# Substitutions in a nanobody against a plasmid stabilization protein

The target is a plasmid stabilization protein from Actinomycetota: MSEPGEGYRLVMARSAARALATVPEKVATAVYEFVTGPLPENPRRVGKPLDPPLAPACSARRGTYRVLYLINDANRTVEVTAISHRADAYRSSS

The starting binder is a nanobody: EVQVVESGGGLVQPGGSLRLSCAASGFTYDADSTVIAWYRQAPGNQHERVAIILAKSATSYPDSVKGRFTISRDNAKNTGYLQMNSLKSEDTAVYYCAREVLGGENGPLPTYWGQGTQVTVSS

Computed backbone of the complex, before any changes:
């Protein structure tokens, strides 16, 4: 038997992918390793759900930057929707 | 048609160096949305990622190659490189270049793979 509780498939919004090009280098590599490894492996362990109006999105911190994501248990996917500065992660996207 | 072609593999003595190249053609995605990665696979082992380089030069390496391998990219030539120094017999493997497109709108992100290039480190 391989791994118990098969991980999730990663889905990444285009804006989140572009954000990796704009953050500091050490943050970018840490976020990339996080979203391609621990996050899809156990998305509920590595972050926490946000309060409205951002619910049901979840947030995980990487230094001064946050990763916002949505868990879809039916499809077994985790969609990264934003990578932003922690203060900016709670603002509206307008 | 997207093509990814590795080159630069070969036979080298322990302690030697090789430089692998990864040229892509027909690739129309912006450099800002692509990652270049190098993987290797030896017989009987799973694939191991040995280097990544993000759009703006951020890099990452596992401990097994850190300090010995350096990834780089030349976006004007649509080419990635892996400089491998201080090679050991344990580095013997087929090395694959992958072009990973981050940020899909509808489902899984496309990844384009080369056919691989053999690196053999042997006395």
């Amino acid at each position: 038997m391989s791994e118990p509780g098969e991980g999730y498939r990663l889905v990444m919004a285009r804006s989140a992918a572009r954000a990796l090009a704009t953050v500091p280098e050490k943050v970018a590599t840490a976020v990339y390793e996080f979203v391609t490894g621990p996050l899809p492996e156990n998305p509920r362990r590595v972050g926490k759900p946000l309060d409205p109006p951002l619910a049901p999105a979840c947030s995980a911190r990487r230094g001064t930057y946050r990763v916002l994501y949505l868990i879809n248990d039916a499809n077994r996917t985790v969609e990264v929707t934003a990578i932003s500065h922690r203060a900016d992660a709670y603002r509206s996207s307008s | 048609e997207v093509q990814v072609v590795e080159s630069g593999g070969g036979l080298v003595q322990p302690g030697g160096s090789l430089r692998l190249s990864c040229a892509a053609s027909g690739f129309t995605y912006d450099a800002d949305s692509t990652v270049i990665a190098w993987y290797r696979q030896a017989p009987g082992n799973q694939h191991e990622r040995v280097a990544i380089i993000l759009a703006k030069s951020a890099t990452s390496y596992p401990d097994s190659v850190k300090g010995r391998f350096t990834i780089s990219r030349d976006n004007a030539k649509n080419t990635g490189y892996l400089q491998m120094n201080s090679l050991k017999s344990e580095d013997t493997a087929v090395y694959y270049c992958a072009r990973e497109v981050l940020g899909g709108e509808n489902g899984p992100l496309p990844t384009y793979w080369g056919q691989g290039t053999q690196v053999t480190v042997s006395s």

The target site combines a strand, Arg9 to Met12, with helices bearing Arg14, Glu25, Thr29, Tyr32 and Glu33, and the N-terminal loop. Numbering is sequential along each chain and follows no antibody scheme. All structures and binding outcomes here are computed, not measured.

## Ala58Ser + Leu109Pro

Problem: Binder Ala58 in CDR2 rests against target Glu25, while Leu109 in CDR3 has no stable partner. Determine whether binding rises after Ala58Ser + Leu109Pro.

Solution: No, predicted binding falls, and no reliable pose emerges. Proline may distort CDR3, though the serine could also contribute. The starting design stays.

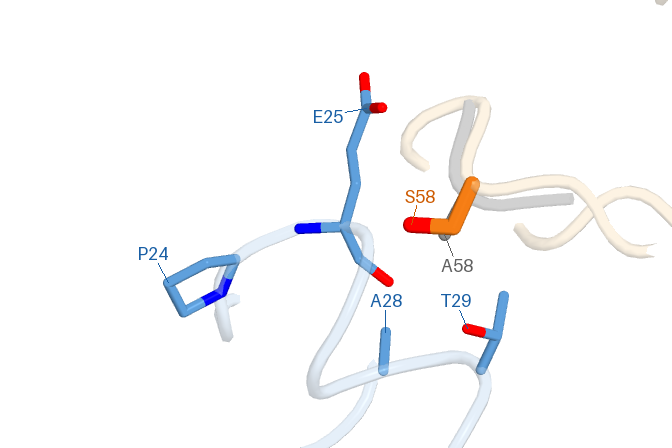
Ala58Ser near target Glu25 and Thr29, with the old side chain gray, the new one orange and target residues blue. The close-ups each come from a single predicted structure, whose polar contacts are dashed; the text goes by what most predictions agree on, which may be fewer bonds.

## Ser57Gly + Pro108Glu

Problem: Binder Ser57 grazes target Glu25, and Pro108 in CDR3 lies against target Arg9. Classify binding after Ser57Gly + Pro108Glu as increased, decreased or unchanged.

Solution: Increased, in the prediction, making this the best design so far. Glu108 forms a salt bridge with Arg9, while Gly57 remains peripheral. Binder Gly107 gains a backbone hydrogen bond to target Met12, and Leu109 meets target Leu10 and Val11, although binder Glu105 loses its bridge to target Arg14. Removing proline may let CDR3 settle along the strand.

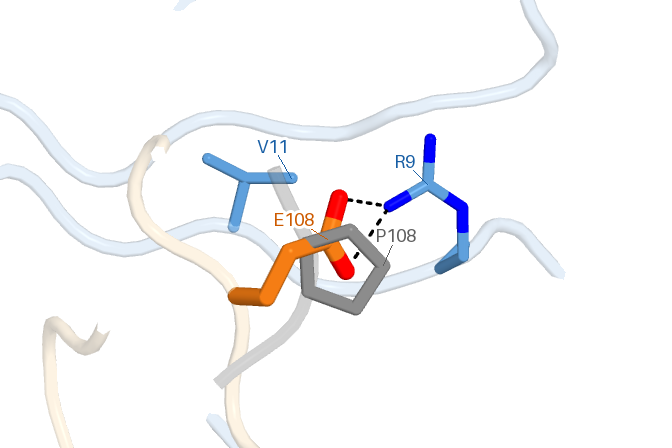
Pro108Glu beside target Arg9 and Val11.

## Leu54Ser + Glu108Tyr

Problem: Binder Leu54 in CDR2 covers target Ala28, Thr29 and Tyr32, and Glu108 pairs with target Arg9. Would binding be better or worse after Leu54Ser + Glu108Tyr?

Solution: Much worse, as modelled, with no dependable pose. The variant probably sacrifices both hydrophobic cover and a charge pair.

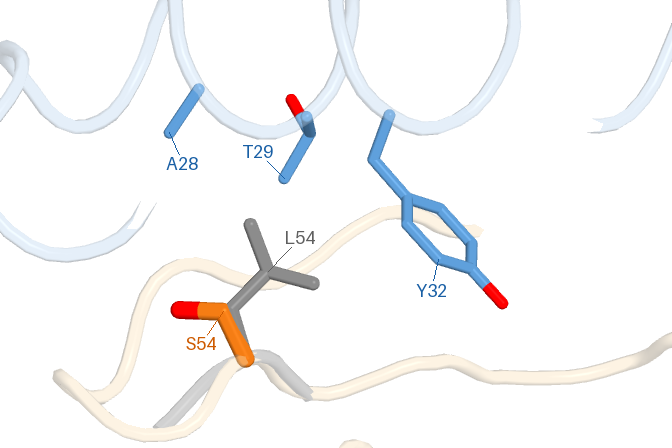
Leu54Ser, laid onto the earlier pose, near target Ala28, Thr29 and Tyr32.

## Gly57Arg + Ala58Tyr

Problem: Binder Gly57 hardly reaches target Glu25, which Ala58 contacts. Does Gly57Arg + Ala58Tyr strengthen the binder's hold?

Solution: No, predicted binding weakens. Arg57 only brushes Glu25. Tyr58 adds contact with target Ala28, but binder Leu54 leaves target Thr29, and Ser60 loses its hydrogen bond to target Glu33. The added bulk may displace CDR2.

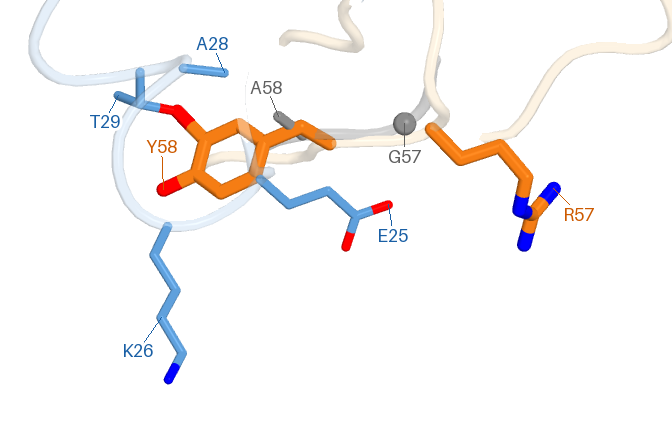
Gly57Arg + Ala58Tyr near target Glu25, Lys26, Ala28 and Thr29.

## Thr59Ile + Gly107Ile

Problem: Binder Thr59 in CDR2 skims target Thr29, and Gly107 bonds backbone to backbone with target Met12. Determine whether binding rises after Thr59Ile + Gly107Ile.

Solution: No, computed binding falls sharply, and the pose is uncertain. A branched side chain may not fit where glycine approaches the strand, though neither substitution is tested alone.

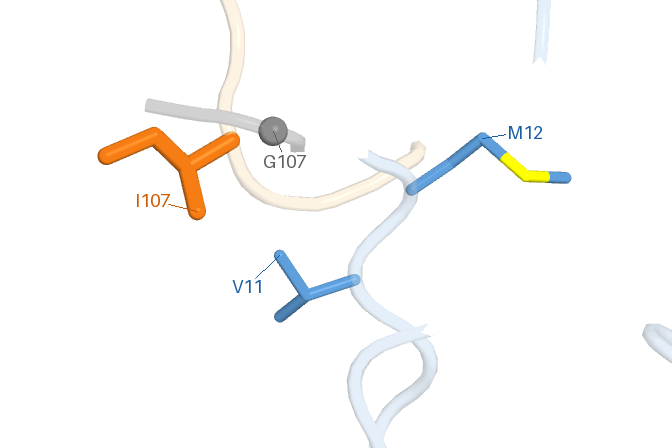
Gly107Ile beside target Val11 and Met12.

## Ser60Tyr + Glu108Asp

Problem: Binder Ser60 in CDR2 touches target Thr29 and hydrogen-bonds to Glu33, while Glu108 bridges to target Arg9. Classify binding after Ser60Tyr + Glu108Asp as increased, decreased or unchanged.

Solution: Decreased, as predicted. Asp108 keeps the bridge and Tyr60 still touches Thr29, but the Glu33 bond disappears. Tyrosine probably carries its hydroxyl too far out to replace serine's.

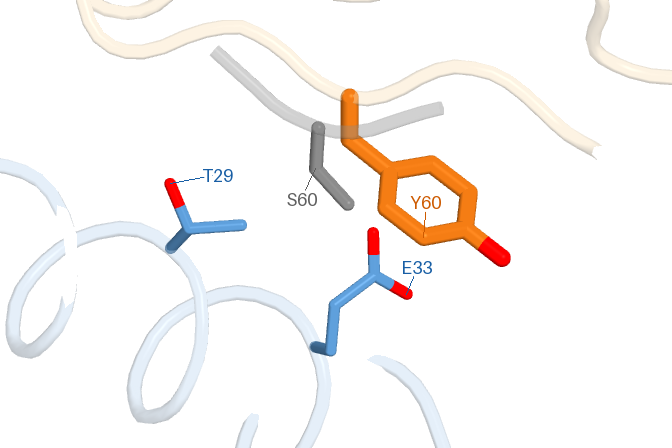
Ser60Tyr beside target Thr29 and Glu33.

## Val35Asn + Leu102Asp

Problem: Binder Val35 in CDR1 contacts target Tyr32, and Leu102 in CDR3 contacts target Met12. Would binding be better or worse after Val35Asn + Leu102Asp?

Solution: Far worse, by prediction, and the binder cannot be placed reliably. Burying polar groups against these largely nonpolar side chains probably costs hydration with little return.

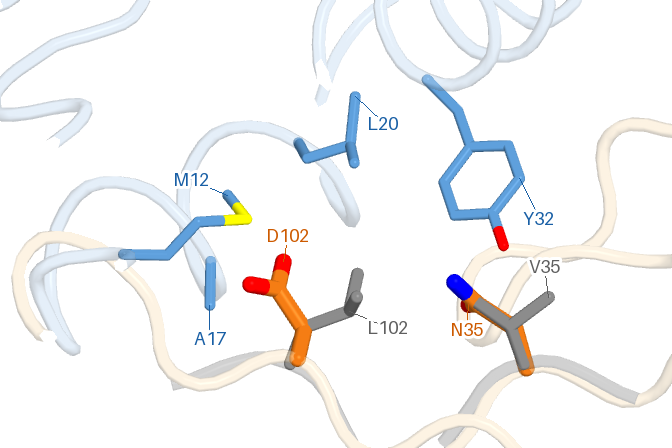
Val35Asn + Leu102Asp, laid onto the earlier pose, near target Met12, Leu20 and Tyr32.

## Ile52Phe + Glu100Arg

Problem: Binder Ile52 in CDR2 leans on target Tyr32, to which Glu100 in CDR3 hydrogen-bonds. Does Ile52Phe + Glu100Arg strengthen the binder's hold?

Solution: Yes, predicted binding strengthens greatly, and this becomes the best design so far. Phe52 spans target Thr29, Tyr32 and Glu33. Arg100 retains the Tyr32 bond and adds a salt bridge to target Glu3, while binder framework Arg49 gains a hydrogen bond to target Thr36. Broader packing and better charge matching may both contribute.

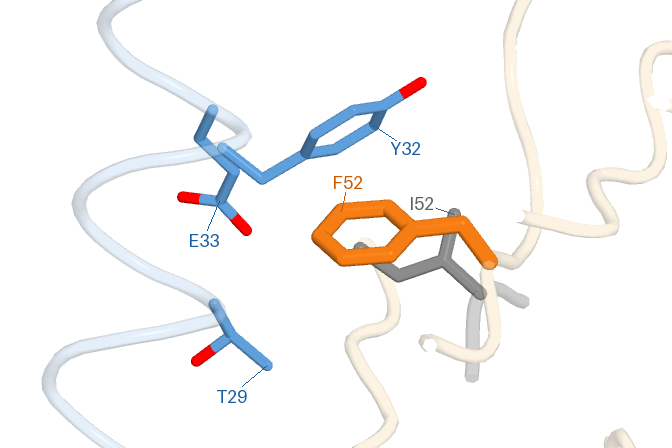
Ile52Phe against target Thr29, Tyr32 and Glu33.

## Phe52Met + Glu108Phe

Problem: Binder Phe52 covers target Thr29, Tyr32 and Glu33, and Glu108 pairs with target Arg9. Determine whether binding rises after Phe52Met + Glu108Phe.

Solution: No, modelled binding falls steeply. Met52 misses Glu33, and binder Arg49 loses target Thr36. Phe108 contacts target Arg9 and Val11, but such packing seems a poor substitute for a salt bridge.

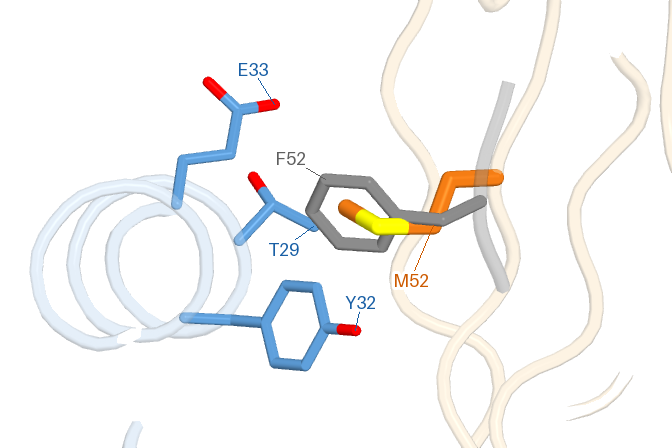
Phe52Met against target Thr29, Tyr32 and Glu33.

## Phe52Ile + Glu108Tyr

Problem: Binder Phe52 lies across the target's Tyr32 helix, and Glu108 bridges to target Arg9. Classify binding after Phe52Ile + Glu108Tyr as increased, decreased or unchanged.

Solution: Greatly decreased, in the prediction. Ile52 reaches only Tyr32, and Tyr108 rests on target Arg9 and Val11. Reduced helix coverage and the missing charge are again plausible causes.

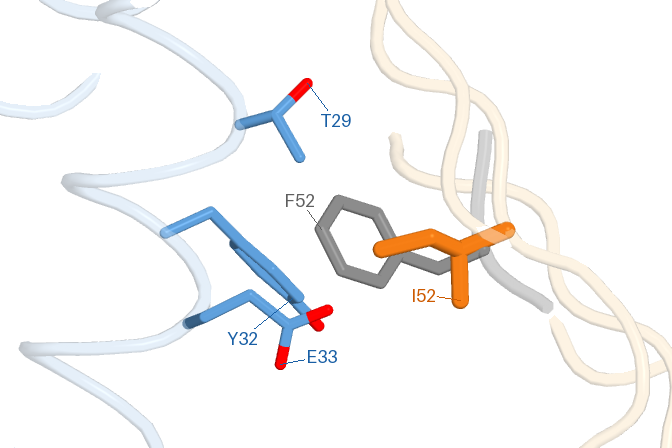
Phe52Ile near target Thr29, Tyr32 and Glu33.

## Lys56Val + Ala58His

Problem: In the binder's CDR2, Lys56 touches target Ala21 and Ala58 touches target Glu25. Would binding be better or worse after Lys56Val + Ala58His?

Solution: Worse, according to the model. Both contacts persist, and binder Thr59 gains a backbone hydrogen bond to Glu25, but Leu54 loses target Thr29. As with tyrosine, a ring at 58 may shift the loop.

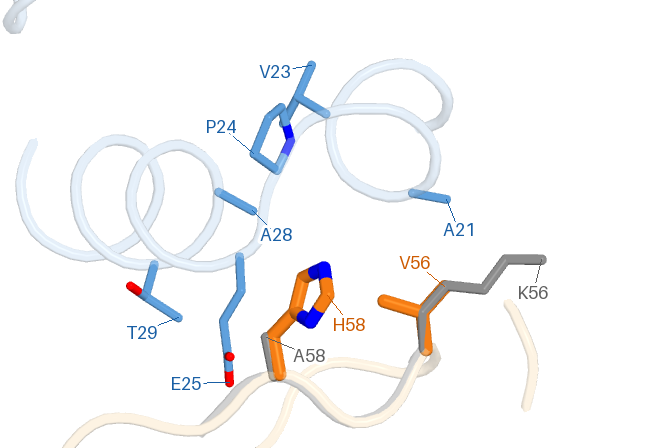
Lys56Val + Ala58His near target Ala21, Glu25 and Thr29.

## Arg100Tyr + Gly107Phe

Problem: Binder Arg100 links target Glu3 and Tyr32, and Gly107 bonds to the backbone of target Met12. Does Arg100Tyr + Gly107Phe strengthen the binder's hold?

Solution: No, predicted binding is much weaker, without a trustworthy pose. Tyrosine cannot form the salt bridge, and phenylalanine may crowd the strand.

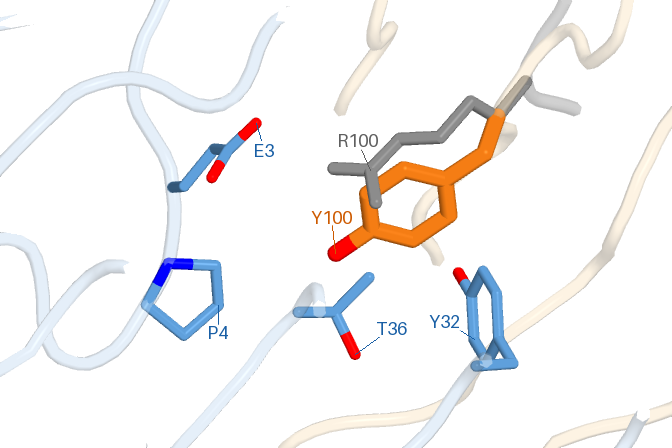
Arg100Tyr near target Glu3, Pro4, Tyr32 and Thr36.

## Arg100Lys + Gly103Glu

Problem: Binder Arg100 engages target Glu3 and Tyr32, while the backbone of Gly103 in CDR3 hydrogen-bonds to target Arg14. Determine whether binding rises after Arg100Lys + Gly103Glu.

Solution: No, computed binding falls. Glu103 forms salt bridges with target Arg14 and Arg18, but Lys100 merely rests against target Tyr32 and Thr36. The new bridges apparently do not make up for arginine's reach and hydrogen bonding, or for glycine's flexibility.

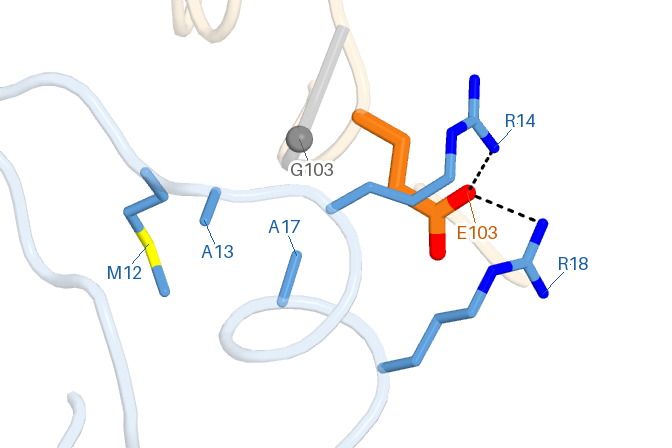
Gly103Glu near target Arg14, Ala17 and Arg18.

## Arg100Tyr + Leu109Met

Problem: Binder Arg100 bonds with target Glu3 and Tyr32, and Leu109 lies along target Leu10, Val11 and Met12. Classify binding after Arg100Tyr + Leu109Met as increased, decreased or unchanged.

Solution: Strongly decreased, as modelled. Both Tyr100 variants lack a reliable pose, which suggests that arginine matters, although each carries a second substitution.

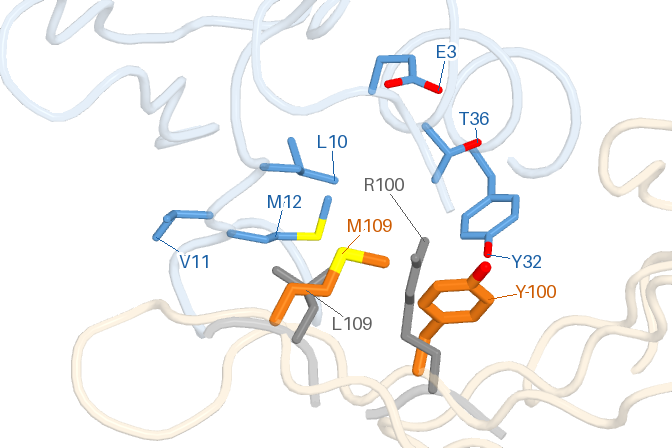
Arg100Tyr + Leu109Met near target Glu3, Leu10, Met12 and Tyr32.

## Leu102His + Gly107Tyr

Problem: Binder Leu102 and Gly107 both meet target Met12, through packing and a backbone bond respectively. Would binding be better or worse after Leu102His + Gly107Tyr?

Solution: Much worse, by prediction. His102 contacts target Arg14 and Ala17 instead, Tyr107 loses the backbone bond and only grazes the strand, and binder Leu109 leaves target Val11. CDR3 seems to be pushed away from the strand.

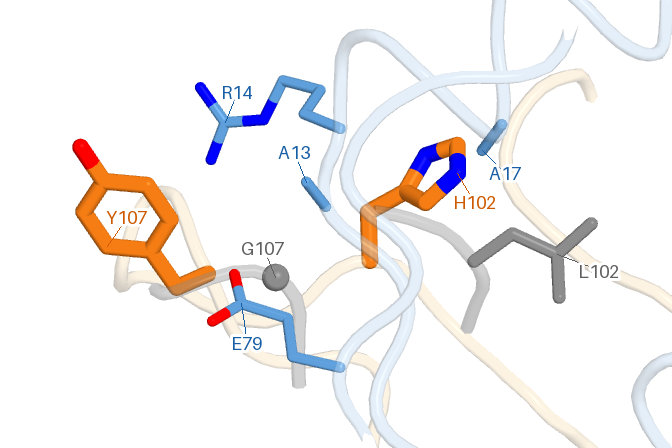
Leu102His + Gly107Tyr, with the old binder laid onto the new pose, near target Ala13, Arg14 and Ala17.

## Phe52Pro + Leu109Phe

Problem: Binder Phe52 spans target Thr29, Tyr32 and Glu33, and Leu109 covers target Leu10 through Met12. Does Phe52Pro + Leu109Phe strengthen the binder's hold?

Solution: No, predicted binding weakens greatly. Pro52 retains only Tyr32, and Phe109 trades target Val11 for Thr36, whose bond to binder Arg49 is lost. Proline probably leaves the helix underpacked, while the ring at 109 may fit awkwardly.

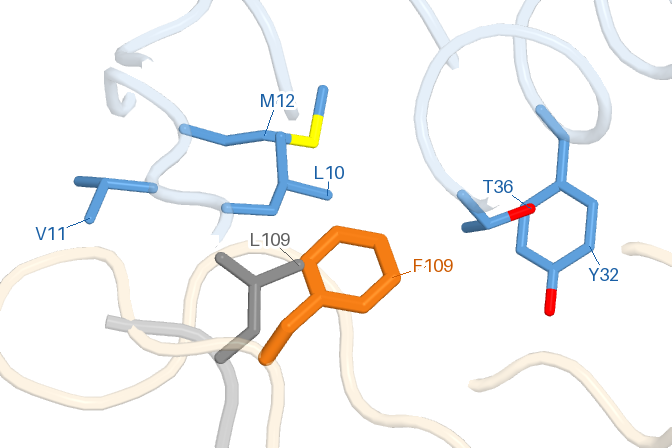
Leu109Phe near target Leu10, Val11, Met12 and Thr36.

## Phe52Ile + Glu108Pro

Problem: Binder Phe52 covers the target's Tyr32 helix, and Glu108 pairs with target Arg9. Determine whether binding rises after Phe52Ile + Glu108Pro, which restores two starting residues.

Solution: No, computed binding drops sharply. Ile52 touches only Tyr32, and Pro108 meets Arg9 without a salt bridge. Binder Gly107 also loses its bond to target Met12, supporting the idea that proline hinders strand pairing.

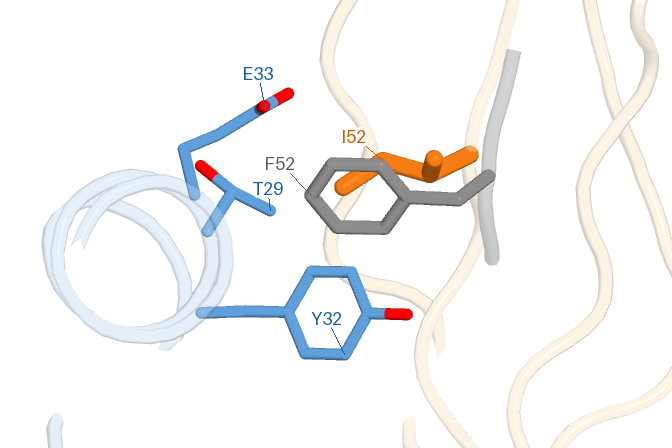
Phe52Ile beside target Thr29, Tyr32 and Glu33.

## What the target wants

The best design overall carries Ile52Phe + Ser57Gly + Glu100Arg + Pro108Glu: EVQVVESGGGLVQPGGSLRLSCAASGFTYDADSTVIAWYRQAPGNQHERVAFILAKGATSYPDSVKGRFTISRDNAKNTGYLQMNSLKSEDTAVYYCARRVLGGENGELPTYWGQGTQVTVSS

It is predicted to bind far better than the start, with moderate confidence in the modelled interface.

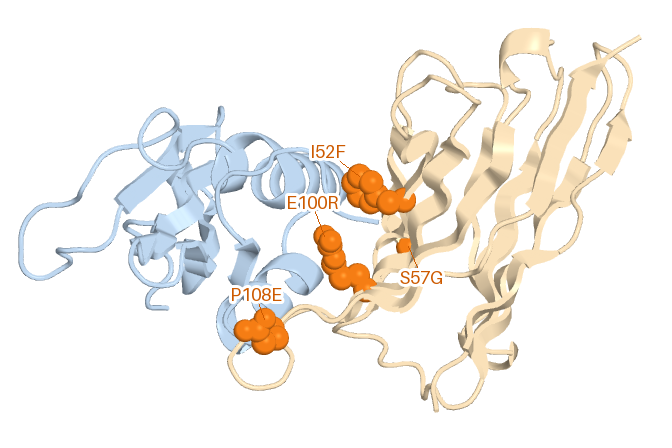
The final complex, with the target pale blue, the binder pale orange and side chains that differ from the start as orange spheres.

On the target's Tyr32 helix, the predictions favor an aromatic ring at binder position 52, nonpolar Val35 and Leu54, and a small hydrogen-bonding Ser60. Along the strand, they favor glycine at binder position 107 for backbone pairing, flanked by leucines at 102 and 109. Charges should complement the target, with binder Arg100 facing target Glu3 and binder Glu108 facing target Arg9.

The predictions disfavor bulk at binder positions 58 and 107, polar replacements for the nonpolar contacts, and uncharged residues at 100 or 108. Because substitutions come in pairs throughout, each single-position preference remains an inference.